# Side-chain replacements in a minibinder for an NfeD-like protein

The target is an NfeD-like C-terminal domain-containing protein from Spirulina.

Target sequence: MFNRNRQPSPRQFLNPWQGIATVYQTIHPNHPGRIYFQDSYWKAIAQNNQTIPSGATVEVLGRQGIELIVRQR

Starting binder: MSAEVERIYRFARALLDMFEELIDEDKIDDAEELMETFQELIKKFAKRSSGSNSYLLRELIRDWKKLMRKAERKKRKKKKQ

Structure prediction before any mutation:
Amino acid sequence: MFNRNRQPSPRQFLNPWQGIATVYQTIHPNHPGRIYFQDSYWKAIAQNNQTIPSGATVEVLGRQGIELIVRQR
Amino acid sequence: MSAEVERIYRFARALLDMFEELIDEDKIDDAEELMETFQELIKKFAKRSSGSNSYLLRELIRDWKKLMRKAERKKRKKKKQ
């Protein structure tokens, strides 16, 4: 069984699922929104499951499957 | 290569790792949902890169195609059962 780490890489990401983003479509407690992050749009859910309105600045903390976990700043 | 192009490349590599992870966990539908995002990143990389970066683009596409074939094989394996 092999890891995808088959050769050394000079490029280091500490955690690619971290950083600052802007909410594009409002995030609701039971409905993922969308954020603009790393030049693309992503499904996002709030860490605390609260509403985060469009236009807000959020911090991406990680991911759960294909959804990014965010916290409002 | 500009810092913006390098950032896009590195993030595209991270997305390929995410693809492989999802495929290995048998979450093929989730992996397929990311295809549009990956395609958008590739378009941005191609638009912003120069000819000296063309081999990096080909590398990304080659690796993505390998993962797509892996996903297809897993889907056929399930259907066969």
């Amino acid at each position: 069984m092999f890891n995808r780490n088959r050769q050394p890489s000079p490029r280091q990401f500490l955690n690619p699922w971290q950083g600052i983003a802007t909410v594009y479509q409002t995030i609701h407690p039971n409905h993922p929104g969308r954020i603009y992050f790393q030049d693309s749009y992503w499904k996002a859910i709030a860490q605390n499951n609260q509403t985060i309105p469009s236009g807000a600045t959020v911090e991406v903390l990680g991911r759960q499957g294909i959804e990014l976990i965010v916290r409002q700043r | 290569m500009s810092a913006e192009v390098e950032r896009i490349y590195r993030f595209a590599r991270a997305l390929l790792d995410m693809f492989e992870e999802l495929i290995d966990e048998d979450k093929i539908d989730d992996a397929e949902e990311l295809m549009e995002t990956f395609q958008e990143l590739i378009k941005k990389f191609a638009k912003r890169s120069s000819g000296s970066n063309s081999y990096l683009l080909r590398e990304l596409i080659r690796d993505w195609k390998k993962l797509m074939r892996k996903a297809e094989r897993k889907k056929r394996k399930k259907k066969k059962q």

All structures and binding outcomes here are computed, and none has been tested by experiment.

## Mutant 1

The starting binder is the first parent, the design to beat. How does it fare with lysine in place of Arg7, alanine in place of Leu15 and glutamate in place of Asp30?

Prediction: The mutant is a comparable predicted binder, so the parent stays. Lys7 loses arginine's hydrogen bond to target Gln38 and salt bridge to target Asp39, Ala15 only grazes target Trp42, and Glu30 remains peripheral. New contacts from binder Thr37 and Leu41 to target Tyr41 and Trp42 may compensate.

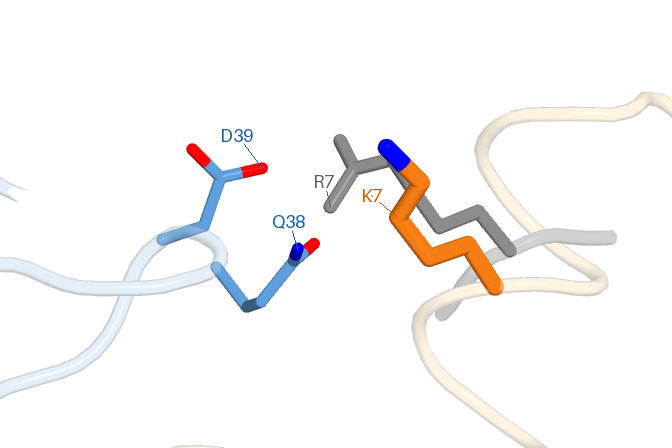
Lysine in place of Arg7 near target Gln38 and Asp39, with the old side chain gray, the new one orange and target residues blue. Each close-up shows one of several predicted models, with close polar atoms joined by dashes; a bond that most other predictions lack is treated as absent in the text.

## Mutant 2

What does tyrosine in place of Glu6 do?

Prediction: It leaves an equally good predicted binder and is not kept. Neither side chain at this first-helix position touches the target consistently.

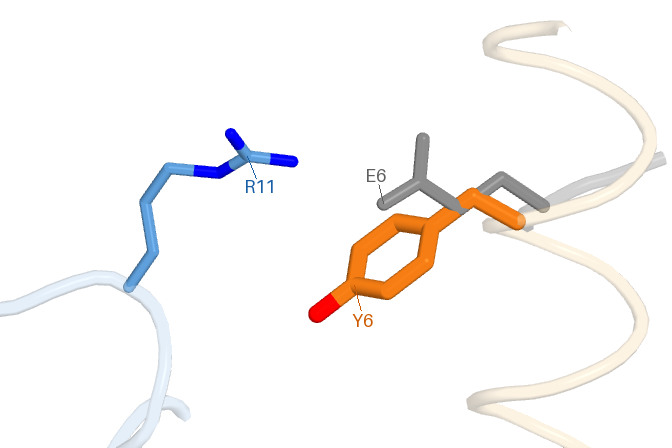
Tyrosine in place of Glu6, with target Arg11.

## Mutant 3

And methionine in place of Glu6?

Prediction: Again the mutant is neither a better nor a poorer predicted binder. Methionine also finds no lasting contact, suggesting that position 6 contributes little.

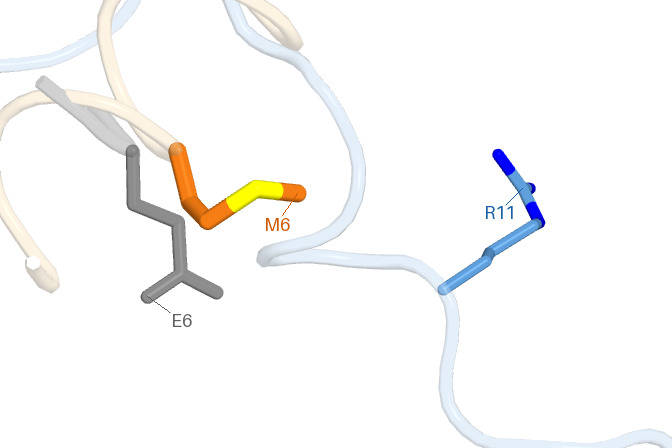
Methionine in place of Glu6, with target Arg11.

## Mutant 4

What follows from leucine in place of Arg10?

Prediction: Parent and mutant are similar predicted binders, and the parent stays. Arginine rests against target Phe13, which the shorter leucine only brushes, and binder Arg7 loses its hydrogen bond to target Gln38. Both contacts seem dispensable here.

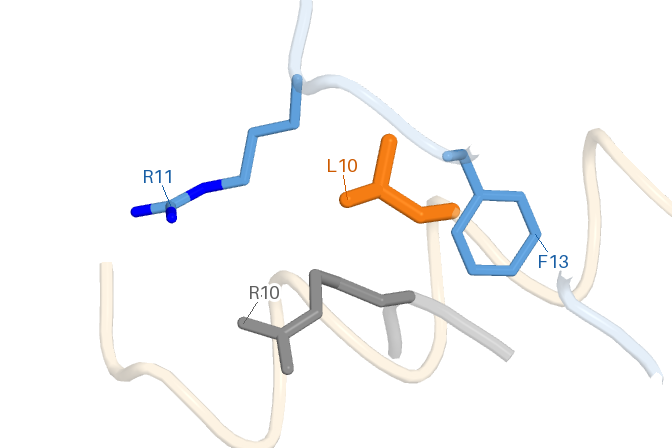
Leucine in place of Arg10, with target Arg11 and Phe13.

## Mutant 5

What happens with aspartate in place of Glu6, tyrosine in place of Asp30 and asparagine in place of Glu33?

Prediction: This is a poorer predicted binder and is dropped. No reliable binding pose emerges. Neutral asparagine cannot reproduce Glu33's salt bridge to target Lys43, a possible cause, though the replacements cannot be separated.

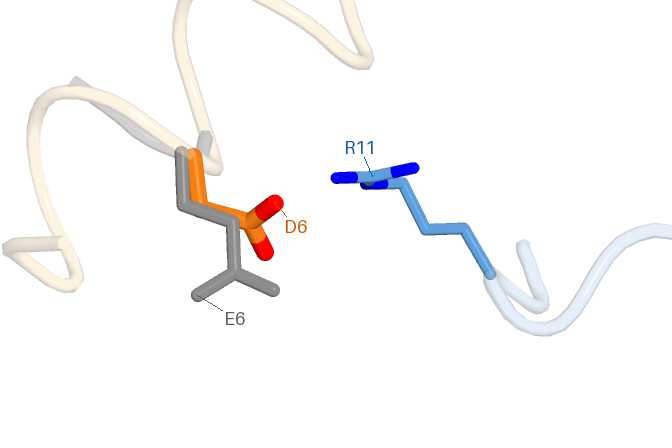
Aspartate in place of Glu6, laid onto the parent's pose, with target Arg11.

## Mutant 6

How about asparagine in place of Phe11 with valine in place of Leu34?

Prediction: The pair yields a poorer predicted binder, so the parent remains. The pose is again uncertain. In the parent, Leu34 touches target Ile66, while Phe11 nestles among target Pro16, Trp17, Phe37, Gln38 and Trp42. Small, polar asparagine probably suits that largely aromatic pocket badly.

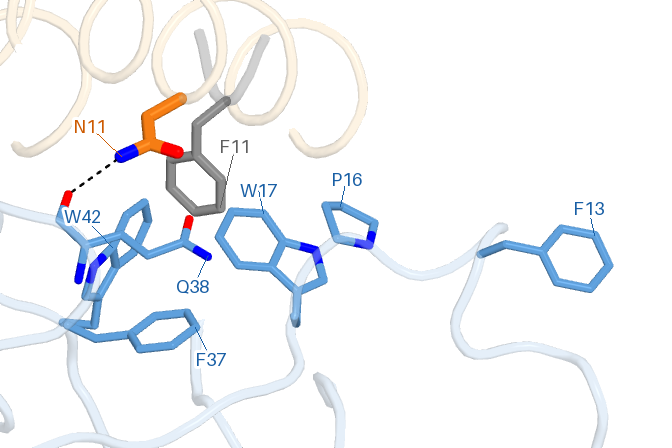
Asparagine in place of Phe11, with target Phe13, Pro16, Trp17, Phe37, Gln38 and Trp42.

## Mutant 7

What is the effect of tyrosine in place of Met18?

Prediction: The result is an equivalent predicted binder, not carried forward. Tyrosine retains methionine's contacts with target Trp17 and Arg63, trading Ile66 for a hydrogen bond to the Gly65 backbone. Lost contacts from binder Arg7 and Phe11 to target Gln38 and Phe37 may cancel any gain.

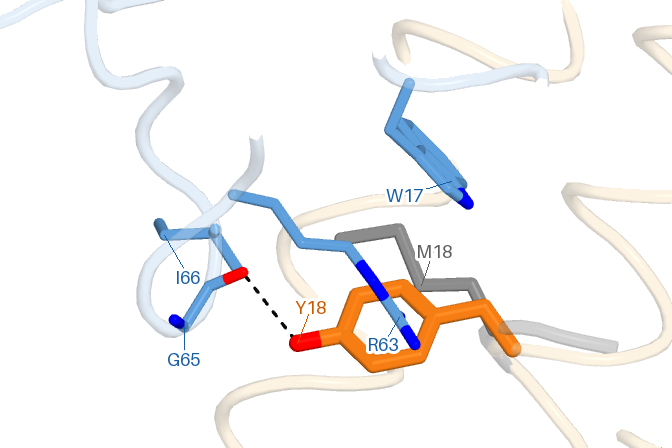
Tyrosine in place of Met18, with target Trp17, Arg63, Gly65 and Ile66.

## Mutant 8

What about leucine in place of Met18?

Prediction: This mutant is a far better predicted binder and becomes the parent. Leu18 still lies against target Trp17 and Arg63. It releases target Ile66, which binder Leu22 now meets, while binder Leu34 reaches target Trp42. Compact leucine may let the surrounding hydrophobic residues settle more snugly than methionine or tyrosine does.

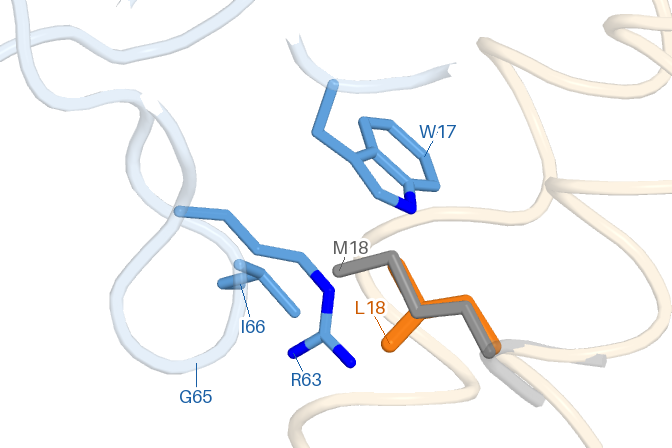
Leucine in place of Met18, with target Trp17, Arg63, Gly65 and Ile66.

## Mutant 9

How does proline in place of Thr37, in the second helix, fare?

Prediction: The mutant is about as good a predicted binder, and the parent stays. Although proline often disrupts helices, it sits against target Trp42 as threonine does. Binder Lys44 gains a salt bridge to target Asp39, perhaps offsetting the one binder Glu33 loses with target Lys43.

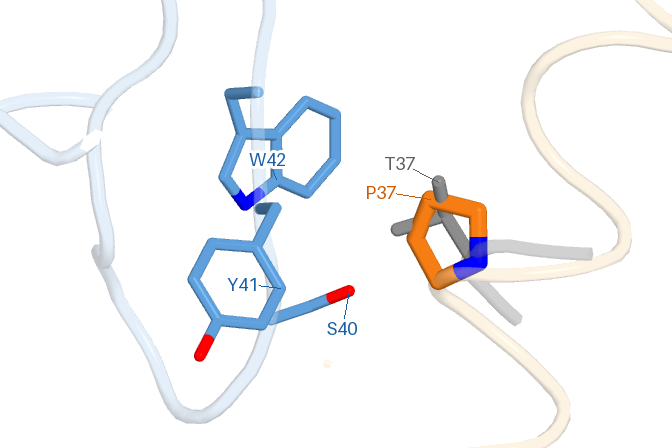
Proline in place of Thr37, with target Ser40, Tyr41 and Trp42.

## Mutant 10

What comes of valine in place of Leu34 and methionine in place of Trp64?

Prediction: Together they make a better predicted binder, the new parent. The contacts do not readily explain why. Val34 leaves target Trp42 and scarcely reaches Ile66, while position 64, in the third helix, has no regular target contact. Binder Arg7 and Leu15 gain packing against target Gln38 and Trp17, but Glu33 loses its salt bridge. Valine's presence here points toward Asn11 as mutant 6's problem.

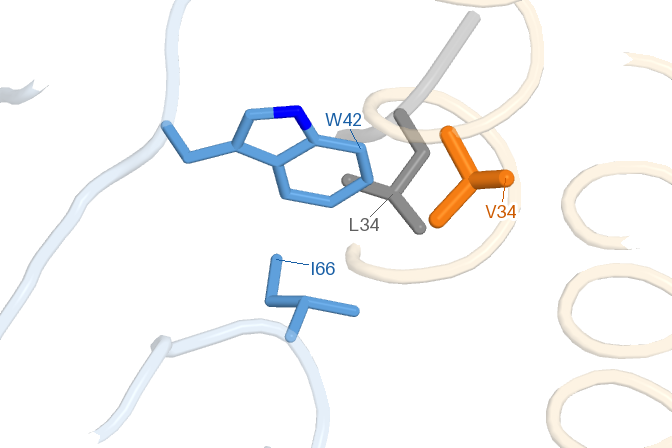
Valine in place of Leu34, with target Trp42 and Ile66.

## Mutant 11

What does glutamine in place of Glu40 change?

Prediction: The mutant is much the same as a predicted binder and is set aside. Charged or neutral, this second-helix residue makes no persistent target contact.

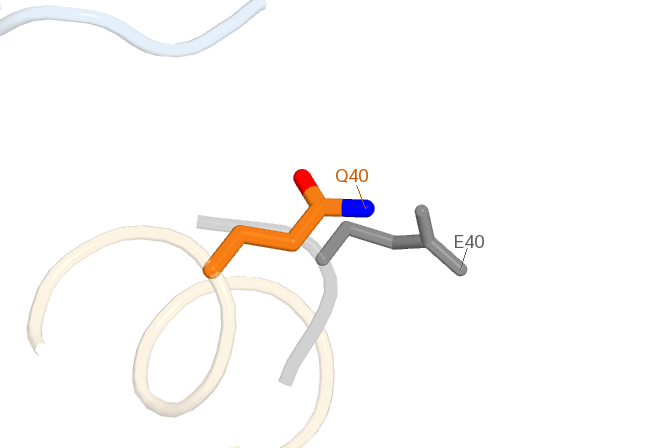
Glutamine in place of Glu40, with no target residue close enough to draw.

## Mutant 12

What if isoleucine in place of Leu15 and alanine in place of Lys74 accompany glutamine in place of Glu40?

Prediction: A better predicted binder results, and all three replacements pass into the parent. Ile15 keeps target Trp42 but gives up Trp17. Binder Glu33 regains its salt bridge to target Lys43, and binder Val34 settles against target Ile66. Positions 40 and 74 lack stable target contacts, so isoleucine is a plausible but unproven source of the gain.

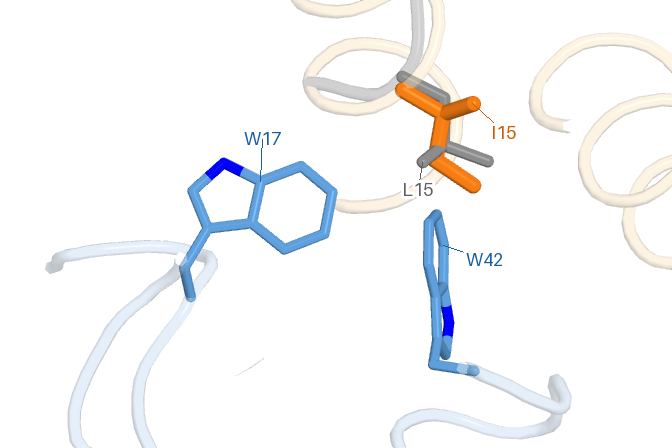
Isoleucine in place of Leu15, with target Trp17 and Trp42.

## Mutant 13

How do arginine in place of Phe11 and leucine in place of Ala12 perform?

Prediction: They give a poorer predicted binder and are discarded. Arg11 hydrogen-bonds to target Gln38 and the Pro16 backbone but abandons the aromatic pocket contacts, probably a costly exchange. Binder Arg7 and Arg48 also lose their holds on target Gln38 and Asp39, respectively. Leu12, like alanine, does not engage the target.

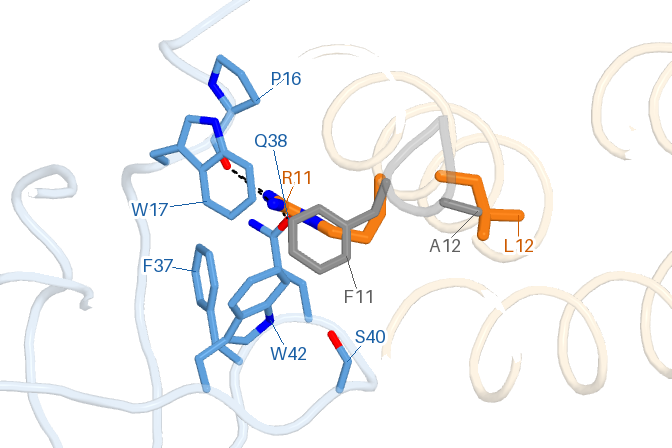
Arginine in place of Phe11 and leucine in place of Ala12, with target Pro16, Trp17, Phe37, Gln38, Ser40 and Trp42.

## Mutant 14

What results from tyrosine in place of Asp30, arginine in place of Lys44 and phenylalanine in place of Met64?

Prediction: The mutant is a poorer predicted binder, so the parent stands. Arg44 keeps lysine's hydrogen bond to the target Asp39 backbone but loses the one to target Tyr36. Position 30 still touches target Ile66, and position 64 stays uninvolved. The missing bond may matter, although Tyr30 also appears in mutant 5.

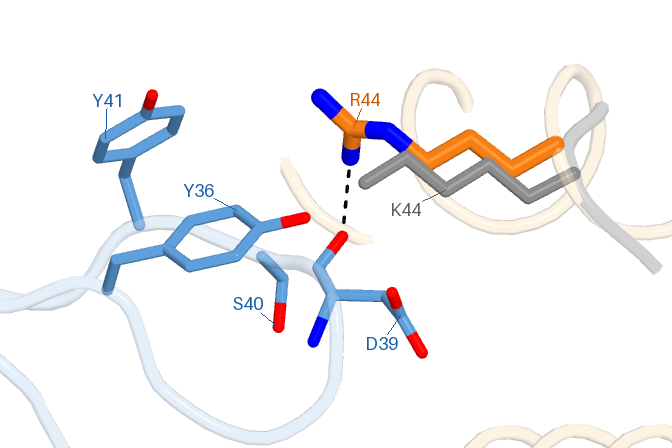
Arginine in place of Lys44, with target Tyr36, Asp39, Ser40 and Tyr41.

## Mutant 15

What does arginine in place of Phe11 do alone?

Prediction: It makes a far poorer predicted binder and is rejected. Arg11 again bonds to target Pro16 and Gln38, and binder Arg7 loses Gln38. With this replacement isolated, hydrogen bonds appear to be no substitute for packing against target Trp17, Phe37 and Trp42.

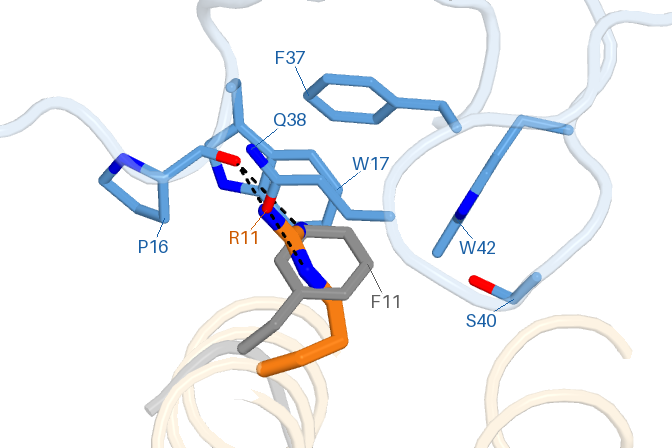
Arginine in place of Phe11, with target Pro16, Trp17, Phe37, Gln38, Ser40 and Trp42.

## Mutant 16

And methionine in place of Phe11?

Prediction: This too is a poorer predicted binder and is not kept. Methionine preserves the pocket contacts except target Pro16. Hydrophobicity alone seems insufficient, as a flexible chain probably fills this space less well than a flat ring.

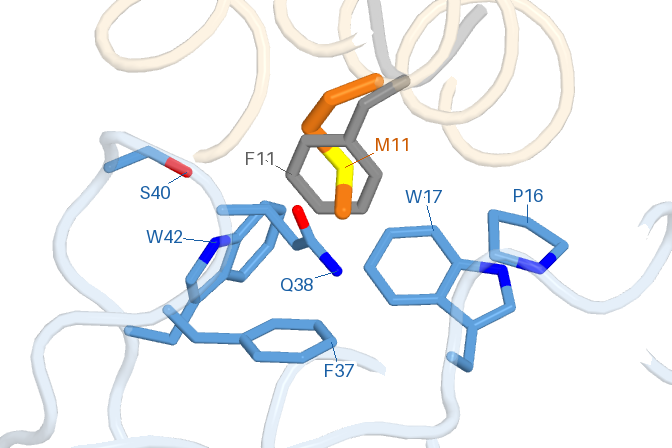
Methionine in place of Phe11, with target Pro16, Trp17, Phe37, Gln38, Ser40 and Trp42.

## What the predictions favor

Mutant 12 is the best design, a far better predicted binder than the start, with a confidently modeled interface. It carries Ile15, Leu18, Val34, Gln40, Met64 and Ala74.

Final binder: MSAEVERIYRFARAILDLFEELIDEDKIDDAEEVMETFQQLIKKFAKRSSGSNSYLLRELIRDMKKLMRKAERAKRKKKKQ

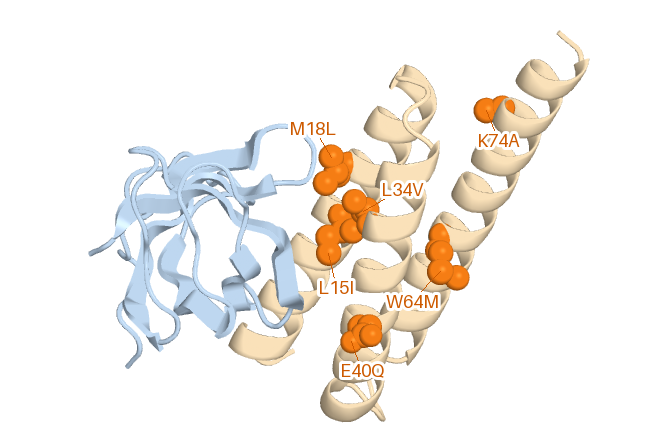
The final complex, target pale blue and binder pale orange, with side chains that differ from the start as orange spheres.

The predictions favor a hydrophobic center built on the binder's first two helices. Phenylalanine at 11 fills the pocket lined by target Pro16, Trp17, Phe37, Gln38 and Trp42, and leucine at 18, against target Trp17 and Arg63, brings the clearest single gain. Binder Ile15 and Thr37 cover target Trp42, while binder Leu22 and Val34 meet target Ile66.

Complementary charges surround this center. Binder Arg7 and Arg48 pair with target Asp39, binder Glu21 with target Arg63, and binder Glu33 with target Lys43. Binder Lys44 hydrogen-bonds to target Tyr36 and Asp39. Some of these links come and go without an overall penalty, and binder positions 6, 10 and 40 tolerate change.

Above all, the predictions argue against a polar, charged or flexible side chain at binder position 11. More tentatively, since each appears only in combinations, they discourage tyrosine at 30, asparagine at 33 and arginine at 44.